The target is HypA, an archaeal nickel metallochaperone involved in hydrogenase maturation. The site is the edge of its C-terminal strand and the helix beside it. A 72-residue minibinder pairs its first strand with that edge and lays its first helix against the target's.

Target: MHEQIIAQQILKQVEIVEKEKKKKVKSITVEVGDVAHLPLEEMEATLKAMVKYKVIMLAKKAKVQCGCGFVGEPKIIHKGHDSTLFECPKCSLPMPKILDGHDIILKEVTV

Starting binder: GHKIRLEVRMRPEPNPSGNGYSFPISIYIEDPEASEAETREFGRRFAEAMKEQFADDPEAIRSLNEYLAELQ

This is the structural model for those sequences.
Amino acid sequence: MHEQIIAQQILKQVEIVEKEKKKKVKSITVEVGDVAHLPLEEMEATLKAMVKYKVIMLAKKAKVQCGCGFVGEPKIIHKGHDSTLFECPKCSLPMPKILDGHDIILKEVTV
Amino acid sequence: GHKIRLEVRMRPEPNPSGNGYSFPISIYIEDPEASEAETREFGRRFAEAMKEQFADDPEAIRSLNEYLAELQ
């Protein structure tokens, strides 16, 4: 579902690199934020099922800003297939503002 | 191996209609085996190919056109 759609987008990006550089892909590196809409493990499994070359996954720690004054890594309560629930570790306010760690990034292609 | 650094950032956002996701895209490319001019031309071609992939996503198209304009 979401992981398959996003994986297809990543692979099309990799195909563009392979075509334009005229070299076979040896590995890719994909970064997944801790509070991105997809868990890293599901993204990894999907990508590895779709390609034969090496897939390298990187985790990115989330950063949030809470109205109570806290700025830092949230407390992650639950990672589901379509959602990550998190809260401020200081005051337990659910889903504080995300400053970082909600993206999926194709970071590197090795050819 | 030849390492090409791409930071193709995707943040899947639910559409307001609840019908799928929008993908605002930002791109950074660094290739240590290419000249600045070669990298800029590669980035242009990459972004144009991405626009074909995301033809139905207005936010993706807007962000890709912004990137292309900055390469000029």

All structures and changes in binding here are computed, not measured. Each variant is built on and compared with the parent, the best design so far.

First comes H2F+R5Q+R45H. Binder His2 rests on target Val111, Arg5 grazes target Lys107 and Glu108, and Arg45 forms a salt bridge with target Glu20. From what the model says, the combination likely has no real effect on binding, so the parent stays. The Glu20 bridge goes, but binder Gln5 and Lys3 gain a hydrogen bond and a salt bridge to target Glu108, which may compensate.

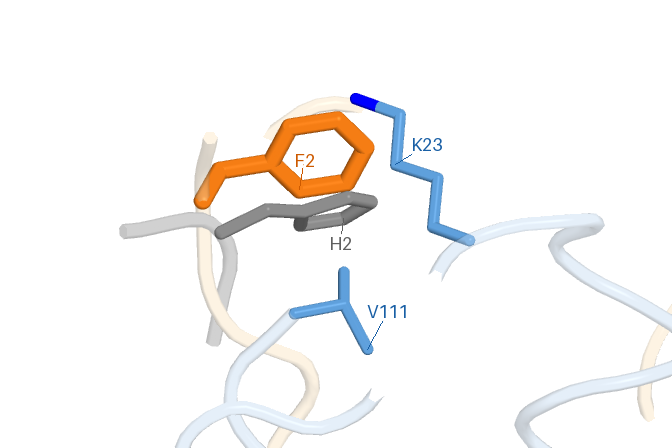
H2F near target Lys23 and Val111, with the old side chain gray, the new one orange and target residues blue. In every panel, a dashed line is a polar contact in that particular model; a bond that most other predictions lack is treated as absent in the text.

V8W+Q53W changes a strand residue lying against target Gln13 and a helix residue against target Lys12. When you put both into the binder, predicted affinity falls. The tryptophans keep those contacts, and binder Trp53 adds more, but binder Leu6 loses target Val17 and Val109. The extra bulk may disturb neighboring packing.

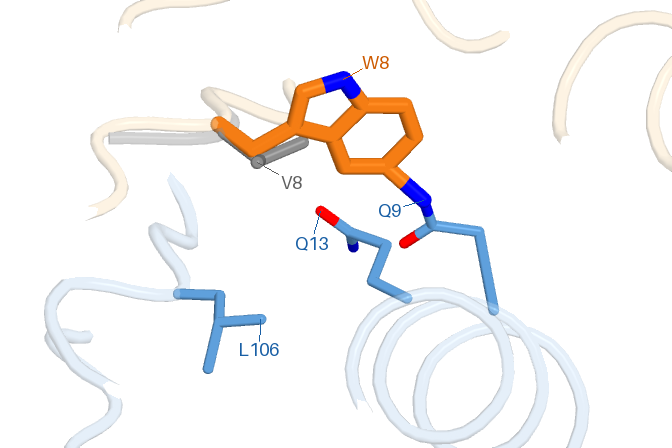
V8W beside target Gln9, Gln13 and Leu106.

In K3S+F42V, the old lysine lies across target Glu108 and Thr110, and the phenylalanine covers Val17, Glu20 and Lys21 on the target helix. After these changes, the binder is expected to lose affinity relative to the parent. Binder Ser3 hydrogen-bonds to both of the lysine's partners, while Val42 only brushes target Glu20. The lost aromatic cover is a plausible cause, though it isn't tested alone.

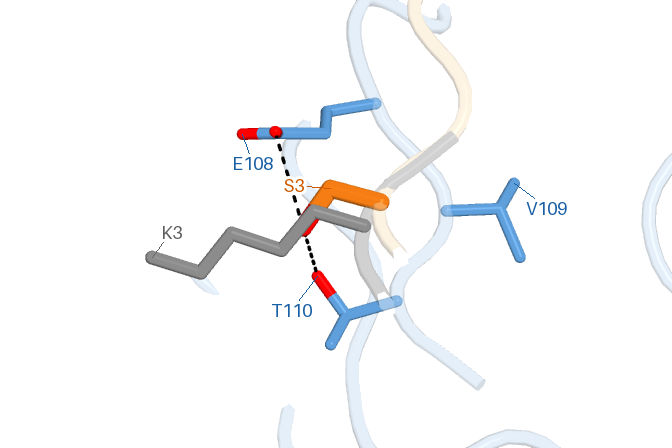
K3S across from target Glu108, Val109 and Thr110.

Next is R9Y+M10A+A49V. Binder Arg9 pairs with target Asp103, Met10 reaches target Ile10, and Ala49 touches target Ile16. In summary, a predicted setback. The tyrosine and valine keep the old packing, but the salt bridge and the methionine's hydrophobic contact disappear, and either could matter.

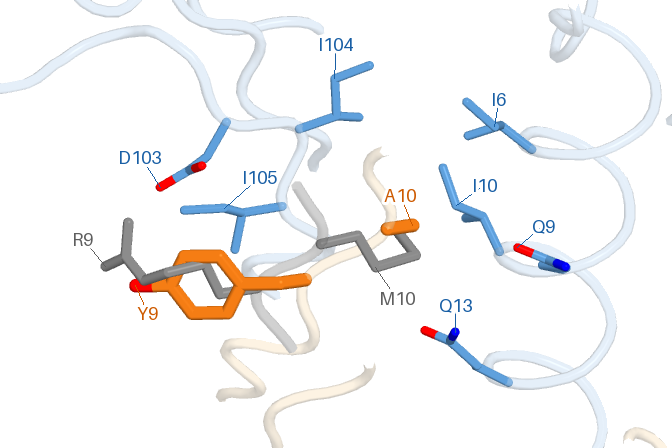
R9Y+M10A with target residues including Ile10, Asp103 and Ile105.

F42Y+M50H alters the binder helix, where Phe42 covers the patch around target Val17 and Met50 meets target Gln13 and Ile16. Modelled against the target, this variant shows a large loss in affinity. No reliable complex emerges, so I can only infer that polar groups suit this largely hydrophobic seam poorly.

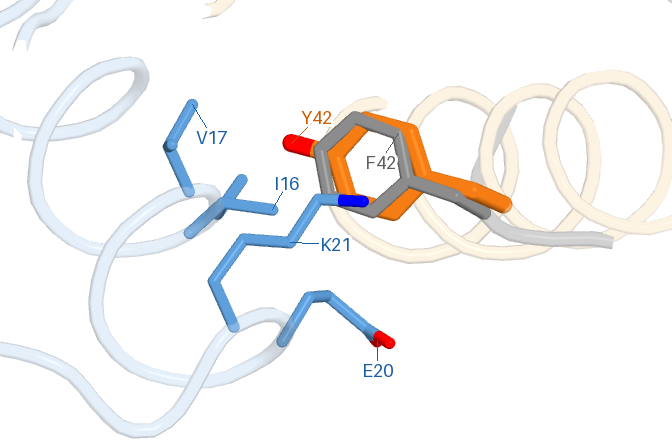
F42Y with target Ile16, Val17, Glu20 and Lys21.

L6V+P12Y sits on the pairing strand. The leucine contacts target Val17, Leu106 and Val109, and the proline target Ile6 and Ile104. The double substitution enhances predicted affinity and becomes the parent. Binder Val6 retains target Val17, Tyr12 extends to target His37 and Leu38, and binder Val8 now settles against target Leu106. The tyrosine's reach may help, as may a better-seated strand.

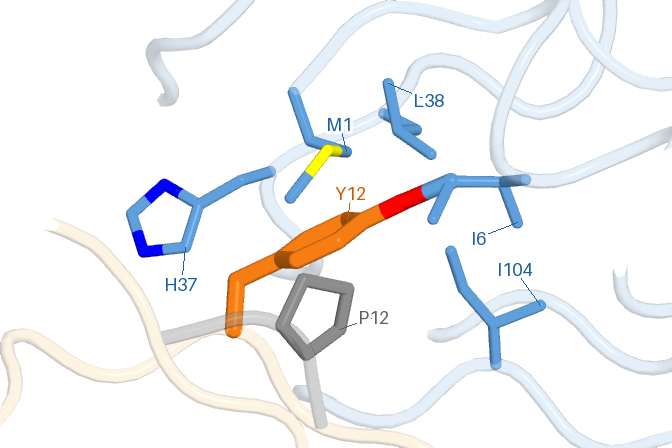
P12Y among target Met1, Ile6, His37, Leu38 and Ile104.

In I4Y+M10S+Y21V, binder Ile4 starts against target Lys21 and Met10 against target Ile10, while Tyr21 has no lasting partner. The model says this likely diminishes binding. Binder Tyr4 adds target Val17 and Val111, but Ser10 keeps only its backbone hydrogen bond, and Val8 loses its packing against target Leu106. Those losses may outweigh the gains.

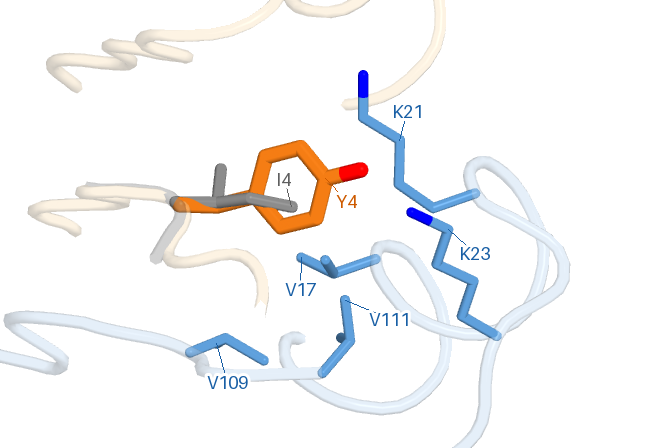
I4Y near target Val17, Lys21, Val109 and Val111.

Of the residues changed in F23V+S26A+N65D, only binder Phe23 steadily touches the target, at Ile6. With all three changes in, computed affinity rises, and they carry forward. None of the new residues holds a target contact, though binder Val6 gains target Val109 and binder Ser22 hydrogen-bonds to target Gln9. The benefit may be indirect, since the contacts don't clearly explain it.

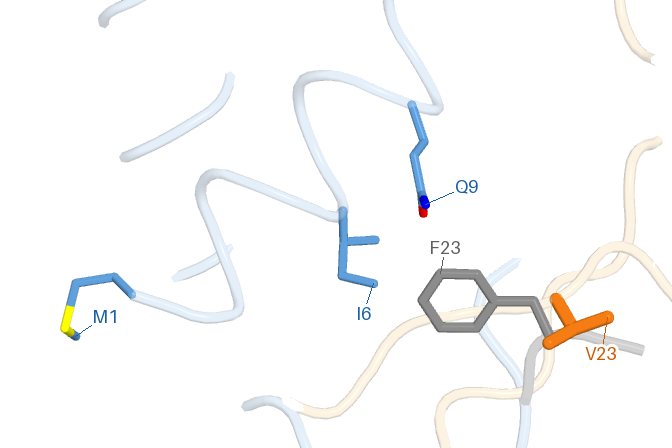
F23V with target Met1, Ile6 and Gln9.

M10V+R11S+F54V follows. In this parent, Met10 makes just a backbone bond to target Ile104, Arg11 lies on target His102 and pairs with Asp103, and Phe54 leans on target Gln9. Afterward, the binder is predicted to have less affinity than the parent. Binder Ser11 trades the salt bridge for a hydrogen bond, and Val54 loses contact. Although binder Val10 reaches target Ile6, the backbone bond from binder Val8 to target Leu106 goes, suggesting looser strand pairing.

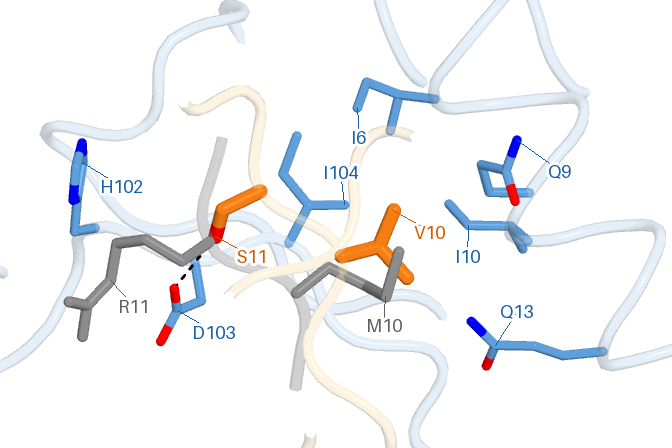
M10V+R11S with target residues including Ile6, His102, Asp103 and Ile104.

K3R+N19K replaces the lysine over target Glu108 and Thr110 and an asparagine that skims target His2. The computed verdict is an improvement, giving a new parent. Binder Arg3 keeps the same partners, and Lys19 has no steady one. Elsewhere, binder Met10 gains target Ile10 and Gln13, and Tyr12 hydrogen-bonds to target Gln9. Arginine plausibly suits the nearby glutamate, but the two changes can't be separated.

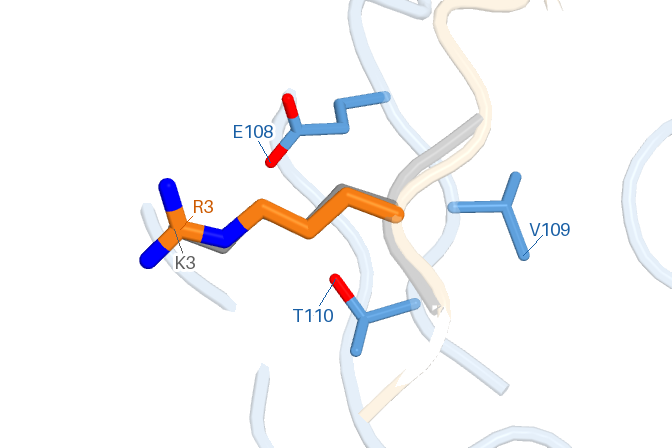
K3R opposite target Glu108, Val109 and Thr110.

H2R+Y12P changes both ends of the pairing strand. The histidine rests on target Val111, and the tyrosine engages target Ile6, Gln9, His37 and Ile104. Against the target, this variant shows a modelled loss in affinity. Binder Arg2 brings positive charge close to target Lys21, while Pro12 touches only target Met1 and Ile104. Repulsion and the lost tyrosine contacts could both contribute.

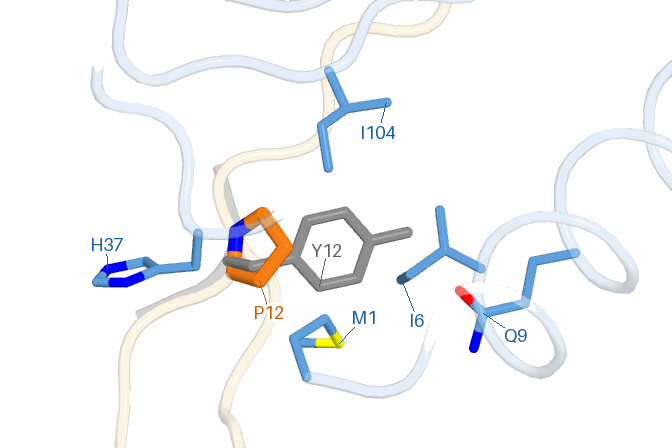
Y12P among target Met1, Ile6, Gln9, His37 and Ile104.

In H2F+V8T+D31Q+F54N, binder His2 touches target Val111, Val8 meets target Gln13 and Leu106, Asp31 pairs with target Lys21, and Phe54 covers target Gln9. These substitutions sharply reduce predicted affinity. Binder Phe2 adds target Lys23, but Thr8 exchanges packing on target Leu106 for a hydrogen bond to Gln13. Binder Gln31 offers a hydrogen bond in place of the salt bridge, and Asn54 loses contact. Neutral polar groups seem to be poor replacements here.

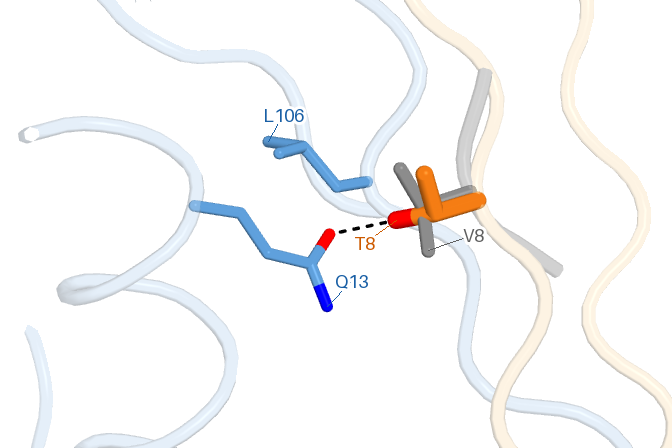
V8T beside target Gln13 and Leu106.

D31L+F54L revisits just the partners of target Lys21 and Gln9. According to the model, it likely weakens binding a great deal. Binder Leu31 has no stable contact, and Leu54 hardly reaches target Gln9. Hydrophobicity alone appears insufficient: the charge, the aromatic ring or both probably matter.

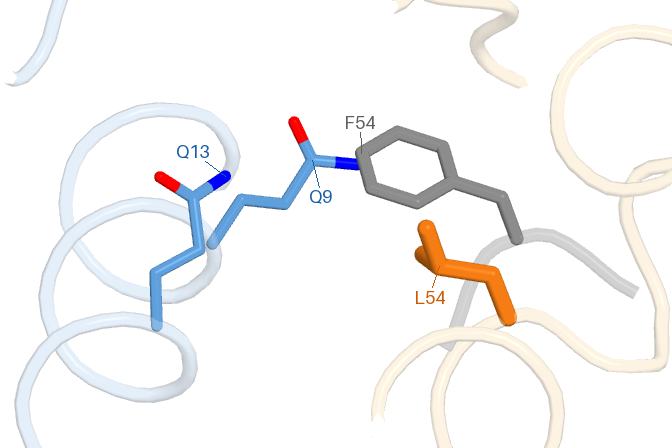
F54L near target Gln9 and Gln13.

N15K+S22N+E41A+S63N changes four binder residues with no persistent target contact. When you put them in, expected affinity rises, and this becomes the parent. Only binder Asn22 gains a partner, target Ile6. Binder Tyr12 shifts from that residue onto target His37, and Met10 loses its side-chain contacts. The new packing may help, but this mixed picture doesn't settle the cause.

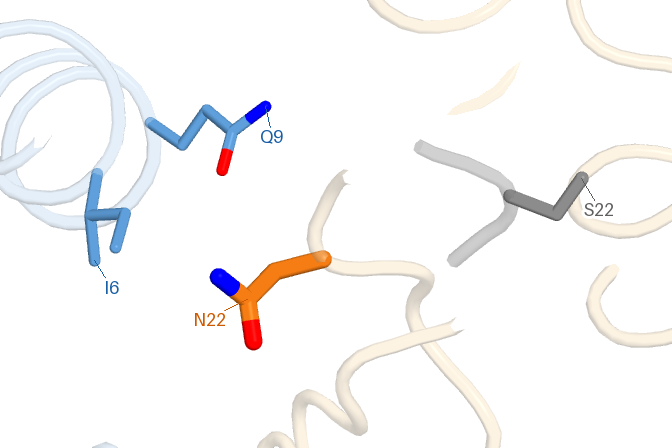
S22N near target Ile6 and Gln9, with the old binder laid onto the new pose.

V6K+R9F+M10Y alters the middle of the pairing strand. Binder Val6 sits against target Val17 and Val109, Arg9 pairs with target Asp103, and Met10 bonds to the backbone of target Ile104. After these changes, predicted affinity is far below the parent's. There is no trustworthy pose to inspect, but putting a charge between valines and removing a salt bridge are both plausible costs.

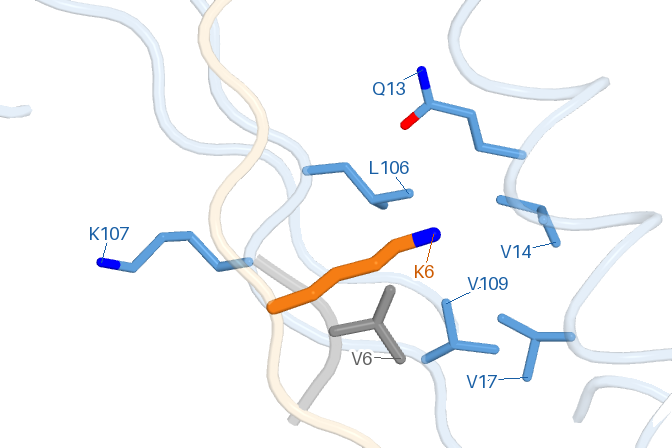
V6K with target residues including Val17, Leu106 and Val109.

I4Y+V6D replaces the isoleucine against target Lys21 and that same valine. The prediction is a major setback, again without a dependable pose. Both variants that put a charge at binder position 6 fare badly, which suggests it needs a nonpolar residue, although neither isolates the change.

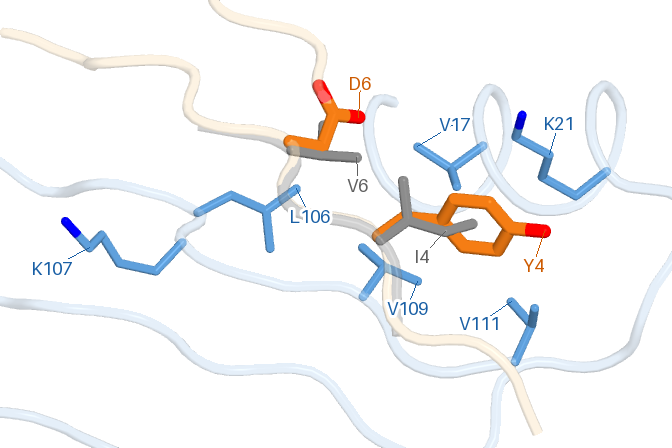
I4Y+V6D with target residues including Val17, Lys21 and Val109.

The best design overall carries L6V+P12Y, F23V+S26A+N65D, K3R+N19K and N15K+S22N+E41A+S63N, and is predicted to bind far better than the start.

Final binder: GHRIRVEVRMRYEPKPSGKGYNVPIAIYIEDPEASEAETRAFGRRFAEAMKEQFADDPEAIRNLDEYLAELQ

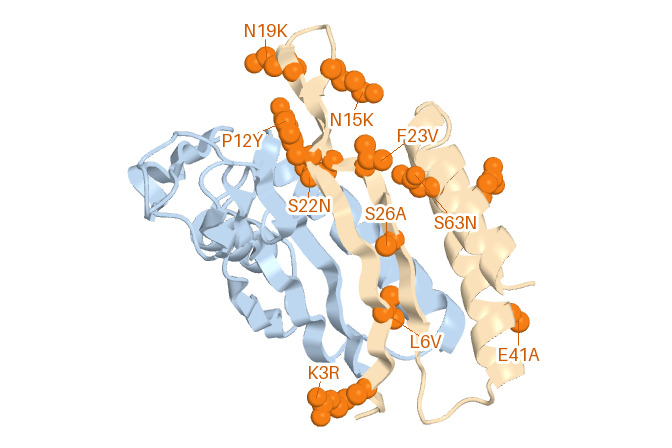
The whole final complex, with the target pale blue, the binder pale orange and side chains that differ from the start as orange spheres.

For this target, the predictions favor a strand whose positions 2, 4, 6, 8 and 10 make backbone bonds along the target edge from Val111 to Ile104. They favor modest hydrophobic side chains at binder positions 4, 6 and 8, methionine kept at 10, and tyrosine at 12 reaching target His37. Complementary charges line the interface: binder Arg3 with target Glu108, Glu7 with target Lys107, Arg9 and Arg11 with target Asp103, and Asp31 with target Lys21. The bridge from binder Arg45 looks more negotiable.

Against the target helix, they favor a nonpolar binder face of Phe42, Phe46, Ala49, Met50 and Phe54. They disfavor charge at binder position 6, bulky or polar residues at 8, positive charge near target Lys21, and shrinking Phe42 or Phe54 or making that face more polar. Since every variant combines changes, each of these single-position preferences is an inference.